# Nanobody design against a Comamonas ABM domain-containing protein

Target, an ABM domain-containing protein from Comamonas: MVCSAHPRRPGLTEPLNLIVTLQPRAGCLPDVVSTLTTLAQASRQEAGCLRYDVAVGKELVYLFEAWTDRQALAAHEKEAHFVLGVAALNRLCESQRVEFVEWQGPG

Starting nanobody, numbered sequentially along the chain: QVQLVESGGGLVQAGGSLRLSCAVSGRTFGVNFTGWFRQAPGKEREFVAGIDWWDGKTYVADSAKGRFTISRDNAKNSVYLQMDSLKPEDTALYYCAAVRYFGGFSPDVPSEYDYWGQGTQVTVSS

Backbone model:
């Protein structure tokens, strides 16, 4: 029996919120951060981008995104900066995980 | 859309080996898990093996343990199924499947997967 402790898939409400977690390959942390910094600069210029923040932990890199709606996220994923950026991230990272989240408000 | 293209199927004698490949393309960022399923004529689609892109943890069905090995190449957005010691009972259409933007699910349940390939035929003669 699958344990019922694993979370149910969250509903996709707008705005869409994403957390990206990246594990750089050995020695690649600075290149991952540089790639994300460049990607973030371009992504923030997109009309539907509400948040695109890069955070560096001890061994992992995190990206916090928010998009006005599903169409904005879809448009983002077609941009040249997205396509080139994620291709670079795929080479520089051992693994990555992208999750839709619902931020919990005050309380 | 995410596209999945399987290759490497074919005809092989019992005891032989094949290596299946699944190339994942299109909007691939955020594909969190890739699995292999197979379907023999008149049977339901069954889970064979799967791999978590984050930590590389693998899941292998009991019928395939010790014989099949799943691996990934993140740079090529590809997943591989090495099939050794093949038996006639392994004859089936093999499908690659993927989950995008999702953290938790049951890897052996077909309805949990968002994207499916067209399949590659594996035929094992006795």
């Amino acid at each position: 029996m699958v344990c019922s402790a694993h979370p149910r898939r969250p509903g996709l409400t707008e705005p869409l919120n994403l957390i990206v977690t990246l594990q750089p390959r050995a020695g690649c942390l600075p290149d991952v951060v540089s790639t994300l910094t460049t990607l973030a600069q371009a992504s923030r210029q997109e009309a539907g981008c509400l948040r695109y923040d890069v955070a560096v932990g001890k061994e992992l890199v995190y990206l916090f995104e928010a998009w006005t709606d599903r169409q904005a996220l879809a448009a983002h994923e077609k941009e040249a900066h997205f396509v080139l950026g994620v291709a670079a991230l795929n080479r520089l990272c051992e693994s990555q995980r992208v999750e839709f989240v619902e931020w919990q408000g005050p309380g | 859309q995410v596209q999945l293209v399987e290759s490497g199927g074919g005809l092989v004698q019992a005891g032989g080996s094949l290596r299946l490949s699944c190339a994942v393309s299109g909007r691939t960022f955020g594909v969190n898990f890739t699995g292999w399923f197979r379907q023999a004529p008149g049977k339901e689609r069954e889970f064979v093996a799967g791999i978590d892109w984050w930590d590389g943890k693998t899941y292998v069905a009991d019928s395939a343990k010790g014989r099949f090995t799943i691996s990934r190449d993140n740079a090529k957005n590809s997943v591989y199924l090495q099939m050794d010691s093949l038996k006639p009972e392994d004859t089936a259409l093999y499908y690659c499947a993927a989950v995008r933007y999702f953290g938790g699910f049951s890897p052996d349940v077909p309805s949990e997967y968002d994207y499916w390939g067209q399949g590659t035929q594996v035929t094992v003669s006795s």

All structures and outcomes described here were computed, and none was measured in an experiment.

## Step 1: V31I and D52N

Binder V31 in CDR1 and D52 in CDR2 had no assignable contacts, because the starting design could not be placed reliably on the target. Changing both was predicted to be harmful. The placement stayed uncertain, leaving no structural explanation.

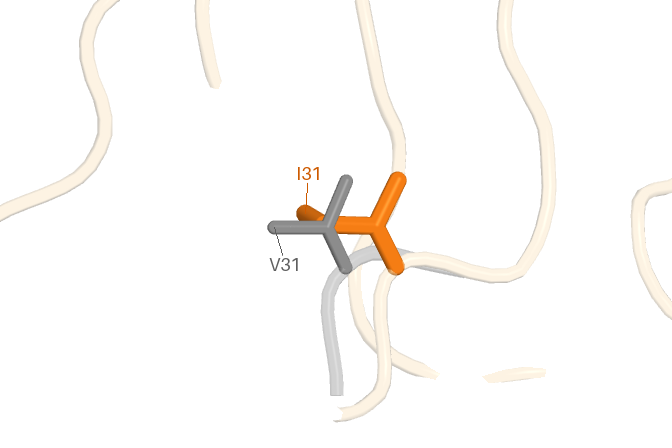
V31I, with no target residue near enough to draw; close-ups show old side chains in gray, new ones in orange and target residues in blue. Only one of the repeated predictions is pictured each time, with dashes for its possible hydrogen bonds; the text follows the consensus of the predictions, so the two can differ.

## Step 2: G104N

Binder G104, in CDR3, likewise had no known partner. Asparagine was predicted to be tolerated, but this small polar side chain brought neither a gain nor a dependable pose.

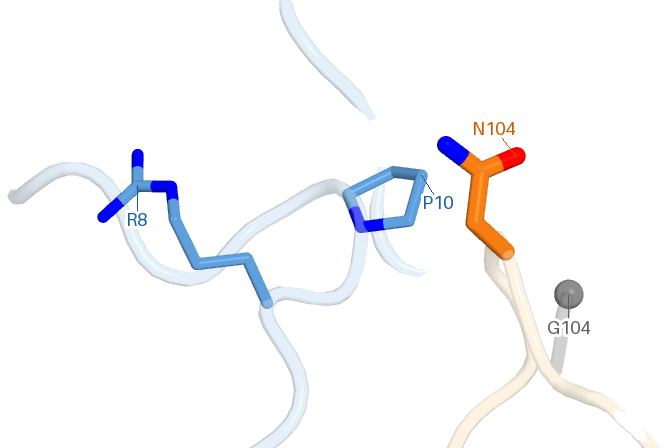
G104N near target R8 and P10, with the old binder overlaid on the new pose.

## Step 3: F105Y

This change added a hydroxyl to the next CDR3 residue, whose contacts were also unknown. The design ranked about level with the start, and its position on the target remained unresolved.

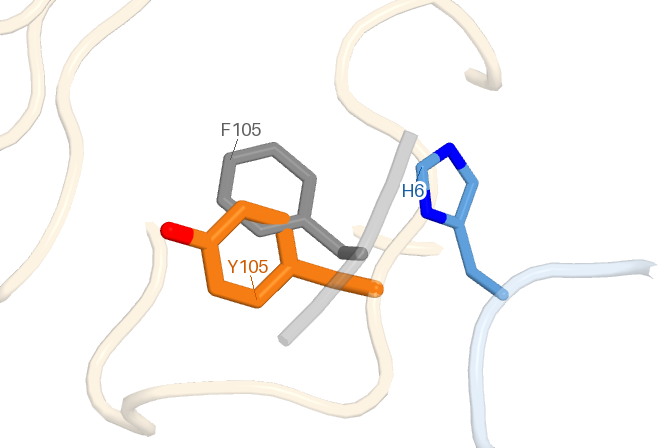
F105Y near target H6.

## Step 4: V31A

Binder V31, still without a defined partner, was shortened to alanine. The result ranked lower. With no trustworthy complex, the cause was unclear.

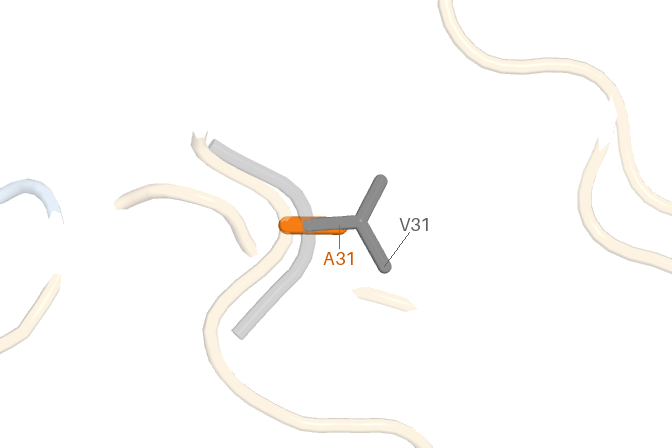
V31A, with no target residue near enough to draw.

## Step 5: Y101W

In CDR3, the as yet unplaced Y101 was exchanged for a larger aromatic. Tryptophan was predicted to be harmless, though it did not settle the pose.

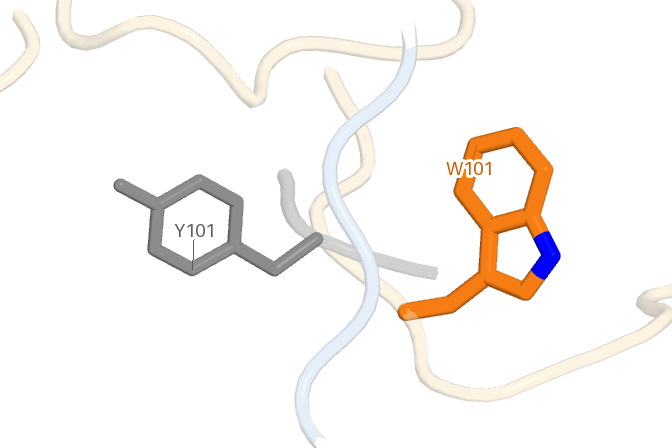
Y101W, with the old binder overlaid on the new pose and no target residue near enough to draw.

## Step 6: W54T

Binder W54 in CDR2, with no established contacts, became a small polar threonine. The change was predicted to be damaging. Lost aromatic surface may have mattered, but no reliable pose could confirm it. The starting sequence remained the best design so far.

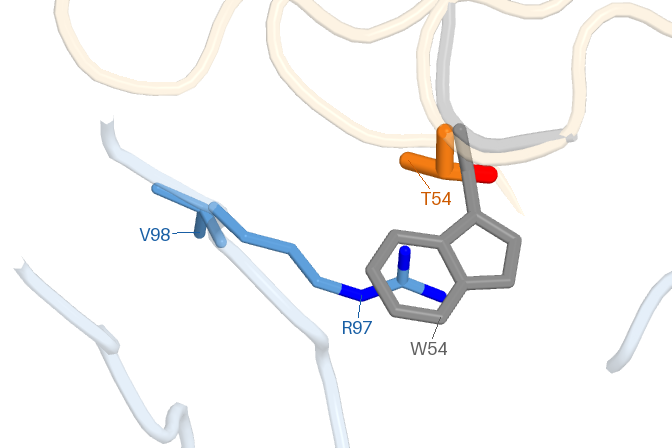
W54T near target R97 and V98, with the old binder overlaid on the new pose.

## Step 7: F29Y and F102L

Two binder phenylalanines of unknown placement were replaced, one in CDR1 and one in CDR3. The pair was predicted to be helpful and was carried forward.

A defined pose emerged. Y29 lay against target F82, V86, L89, Q96 and V98. L102 rested on target R97 and E99 and formed backbone-to-backbone hydrogen bonds with V98 and F100. Such pairing with a strand could fix the loop's register, although neither change could be credited alone.

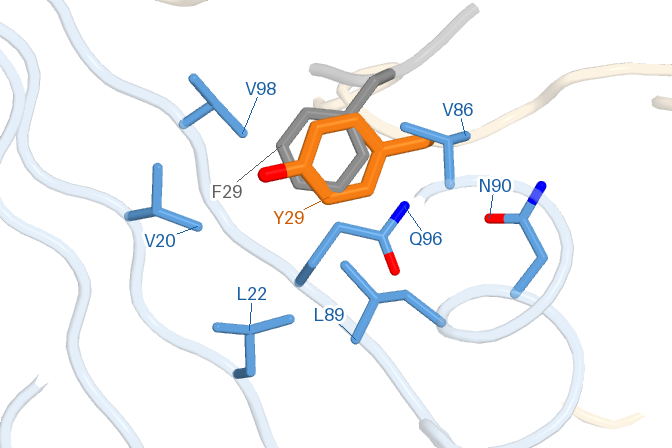
F29Y among target V20, L22, V86, L89, N90, Q96 and V98.

## Step 8: G104F

Binder G104 only grazed the target loop at R8, R9 and P10. With phenylalanine there, the design ranked far higher and became the best design so far.

The pose shifted, and the ring settled against target G11, L12, F100, V101 and E102. Binder G103 gained a backbone hydrogen bond to target R9, and binder R27 bonded to the backbone of target E77. The ring probably buried a largely nonpolar patch that glycine could not cover.

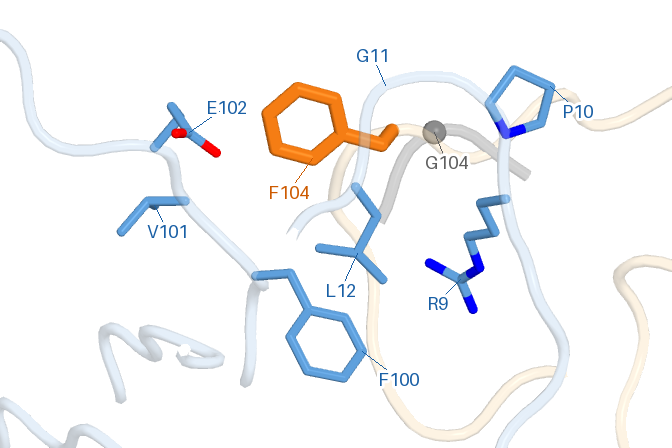
G104F beside target R9, P10, G11, L12, F100, V101 and E102.

## Step 9: L102V and G103D

Binder L102 held the strand pairing and touched target R97 and E99, while its backbone and that of G103 bonded to target R9. Replacing both was predicted to be very damaging, and the pose became unreliable. Valine's shorter reach or the loss of glycine's flexibility could each have been responsible.

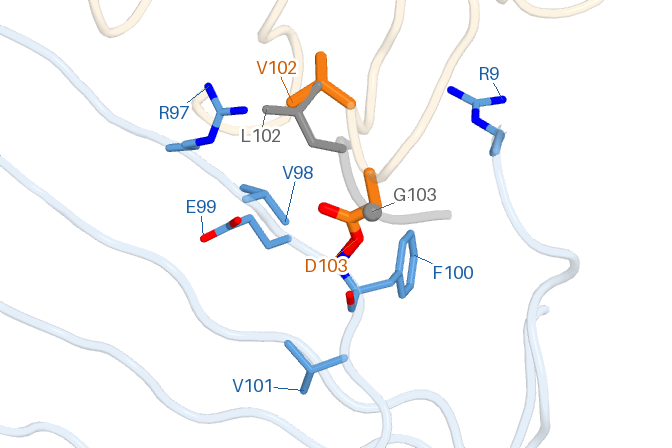
L102V and G103D near target R9, R97, V98, E99, F100 and V101.

## Step 10: L102N

Here only binder L102 was changed, at the same site along target R97 to F100. The design ranked far lower, with no dependable placement. Asparagine is similar in size but polar, which suggested that leucine's nonpolar packing supported the backbone pairing.

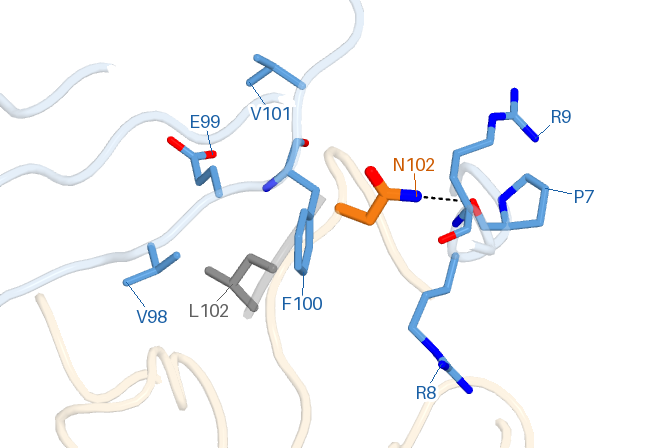
L102N near target P7, R8, R9, V98, E99, F100 and V101.

## Step 11: F105G

Binder F105 leaned on target R9. Removing its side chain was predicted to be strongly harmful.

In a shifted pose, G105 merely brushed target P7 and R8, and binder Y101, L102 and G103 all lost their backbone bonds to R9. New contacts, binder F104 with target P10 and an E112 salt bridge to R9, did not compensate. The ring had probably held the arginine against the CDR3 backbone.

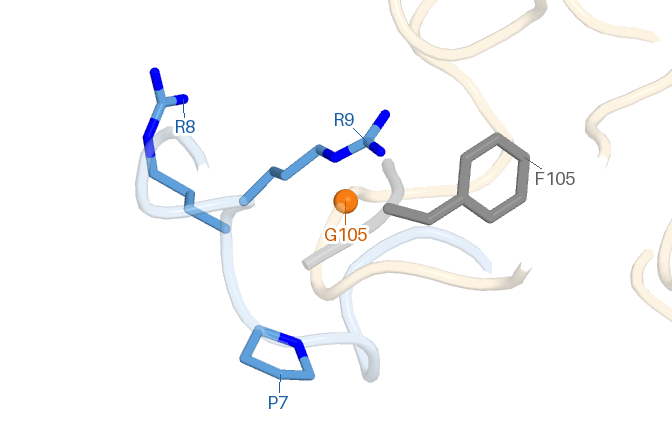
F105G near target P7, R8 and R9.

## Step 12: D52E and W54F

In CDR2, D52 formed a salt bridge with target R97, and W54 covered target T21, Q23, S95, Q96 and R97. Together the changes were predicted to be advantageous, and both were kept.

E52 retained the salt bridge, while the smaller F54 covered just S95 to R97. Binder R100 gained a salt bridge with target E77 and binder N32 met target V98, though R27 and N32 lost their bonds to the backbone of E77 and Q96, respectively. A small reseating may have explained the gain, but the two changes were not separated.

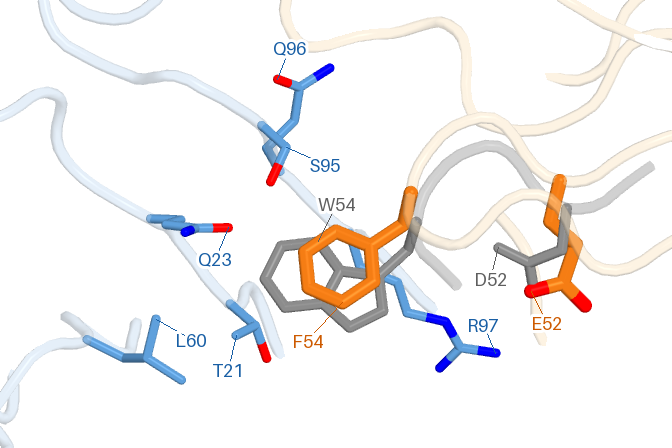
W54F and D52E near target T21, Q23, L60, S95, Q96 and R97.

## Step 13: T28R and V99I

Binder T28 in CDR1 sat against target N90, and V99 in CDR3 made glancing contact with target R9. This variant ranked far below the best design so far.

R28 made a backbone hydrogen bond to N90, and I99 still scarcely reached R9. Binder L102 and G103 lost their bonds to R9, and Y101 left target H6. Either larger side chain might have unsettled CDR3.

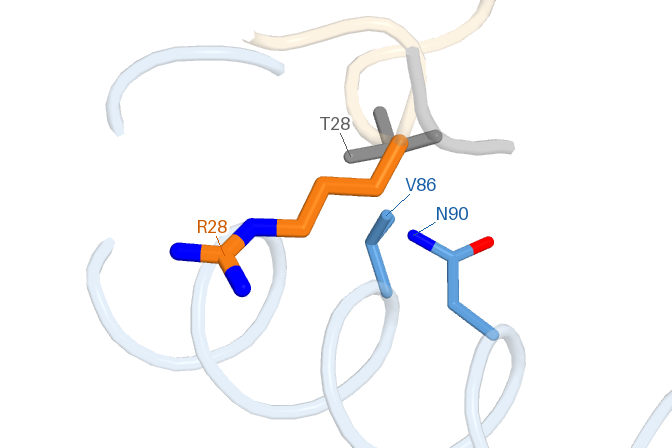
T28R near target V86 and N90.

## Step 14: G30F and D55N

Neither G30 in CDR1 nor D55 in CDR2 touched the target consistently. Changing them was predicted to be highly damaging.

N55 stayed clear, but F30 reached target L18, L73, E77, F82 and V98, much of it surface used by binder Y101. The pose moved, breaking the E52 salt bridge with target R97 and Y101's contact with H6. Competition between the rings was a plausible cause, though a role for D55N could not be excluded.

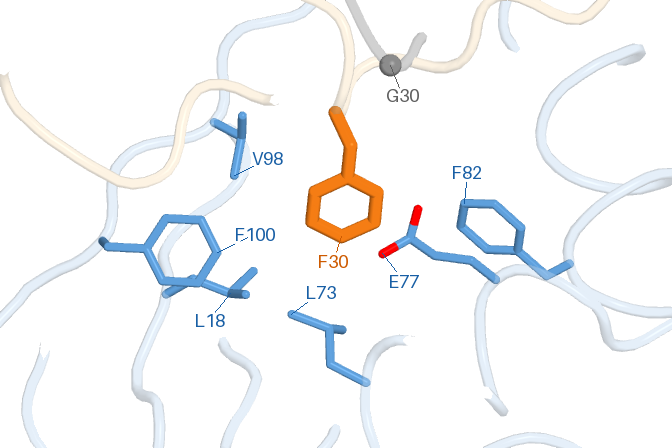
G30F among target L18, L73, E77, F82, V98 and F100.

## Step 15: Y29F and L102Y

By now binder Y29 only skimmed target F82, V86 and N90, whereas L102 still engaged target R9 and the R97 to F100 strand. The double change ranked much lower.

F29 nestled against target L22, V86, L89 and Q96 in an altered pose. Y102 kept only the backbone pairing with F100, and binder E52 lost its salt bridge. An aromatic ring may have been too bulky at 102, consistent with step 7, but position 29 changed both times too.

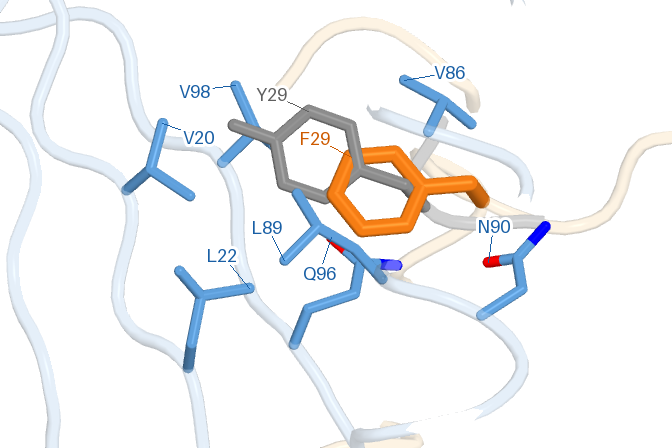
Y29F among target V20, L22, V86, L89, N90, Q96 and V98.

## Step 16: Y101F and F105L

Binder Y101 contacted target H6, L18, L73, E77, V98 and F100, hydrogen-bonding to E77 and, through its backbone, to R9. Binder F105 lay on that same arginine. The two replacements were predicted to be severely harmful.

F101 kept only the nonpolar partners, L105 had no steady contact, and L102 and G103 lost their bonds to R9. The missing hydroxyl and the missing ring could both have contributed, the latter echoing step 11.

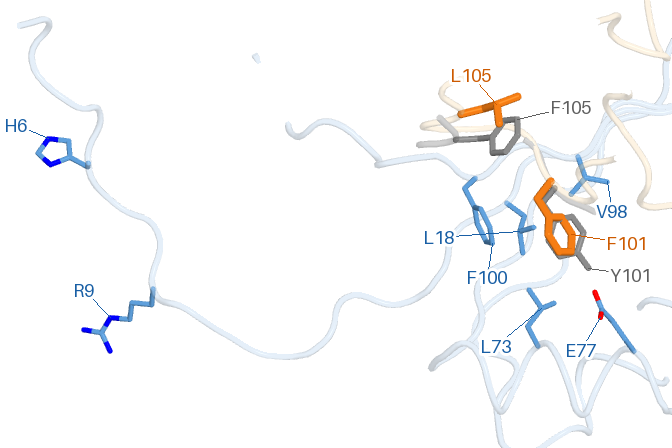
Y101F and F105L near target H6, R9, L18, L73, E77, V98 and F100.

## The best design overall

The design from step 12, carrying F29Y, D52E, W54F, F102L and G104F, ranked far above the start, with moderate confidence in its predicted interface.

Final nanobody: QVQLVESGGGLVQAGGSLRLSCAVSGRTYGVNFTGWFRQAPGKEREFVAGIEWFDGKTYVADSAKGRFTISRDNAKNSVYLQMDSLKPEDTALYYCAAVRYLGFFSPDVPSEYDYWGQGTQVTVSS

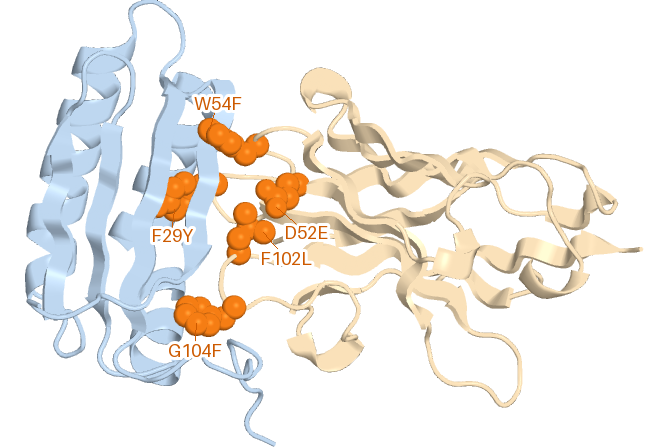
The final complex, with the target in pale blue, the binder in pale orange and side chains that differ from the start as orange spheres.

## What this target wants from a binder

The predictions favored an interface carried by binder positions 101 to 105, between target R9 and the strand around V98 and F100. They favored tyrosine at 101, combining nonpolar packing with a bond to target E77, and leucine at 102, pairing with the strand. Position 104 preferred phenylalanine against target L12 and F100, and 105 an aromatic ring on R9. Glycine at 103 accompanied these, though it was never tested alone.

Around this core, the favored design met target R97 with an acidic residue at 52 and an aromatic at 54, and target E77 with binder R100.

The clearest changes to avoid were asparagine at 102 and glycine at 104 or 105. Added bulk at 28, 30, 99 or 102 was also disfavored, but only within paired changes. New contacts did not make up for losing the backbone bonds to R9 or the salt bridge to R97.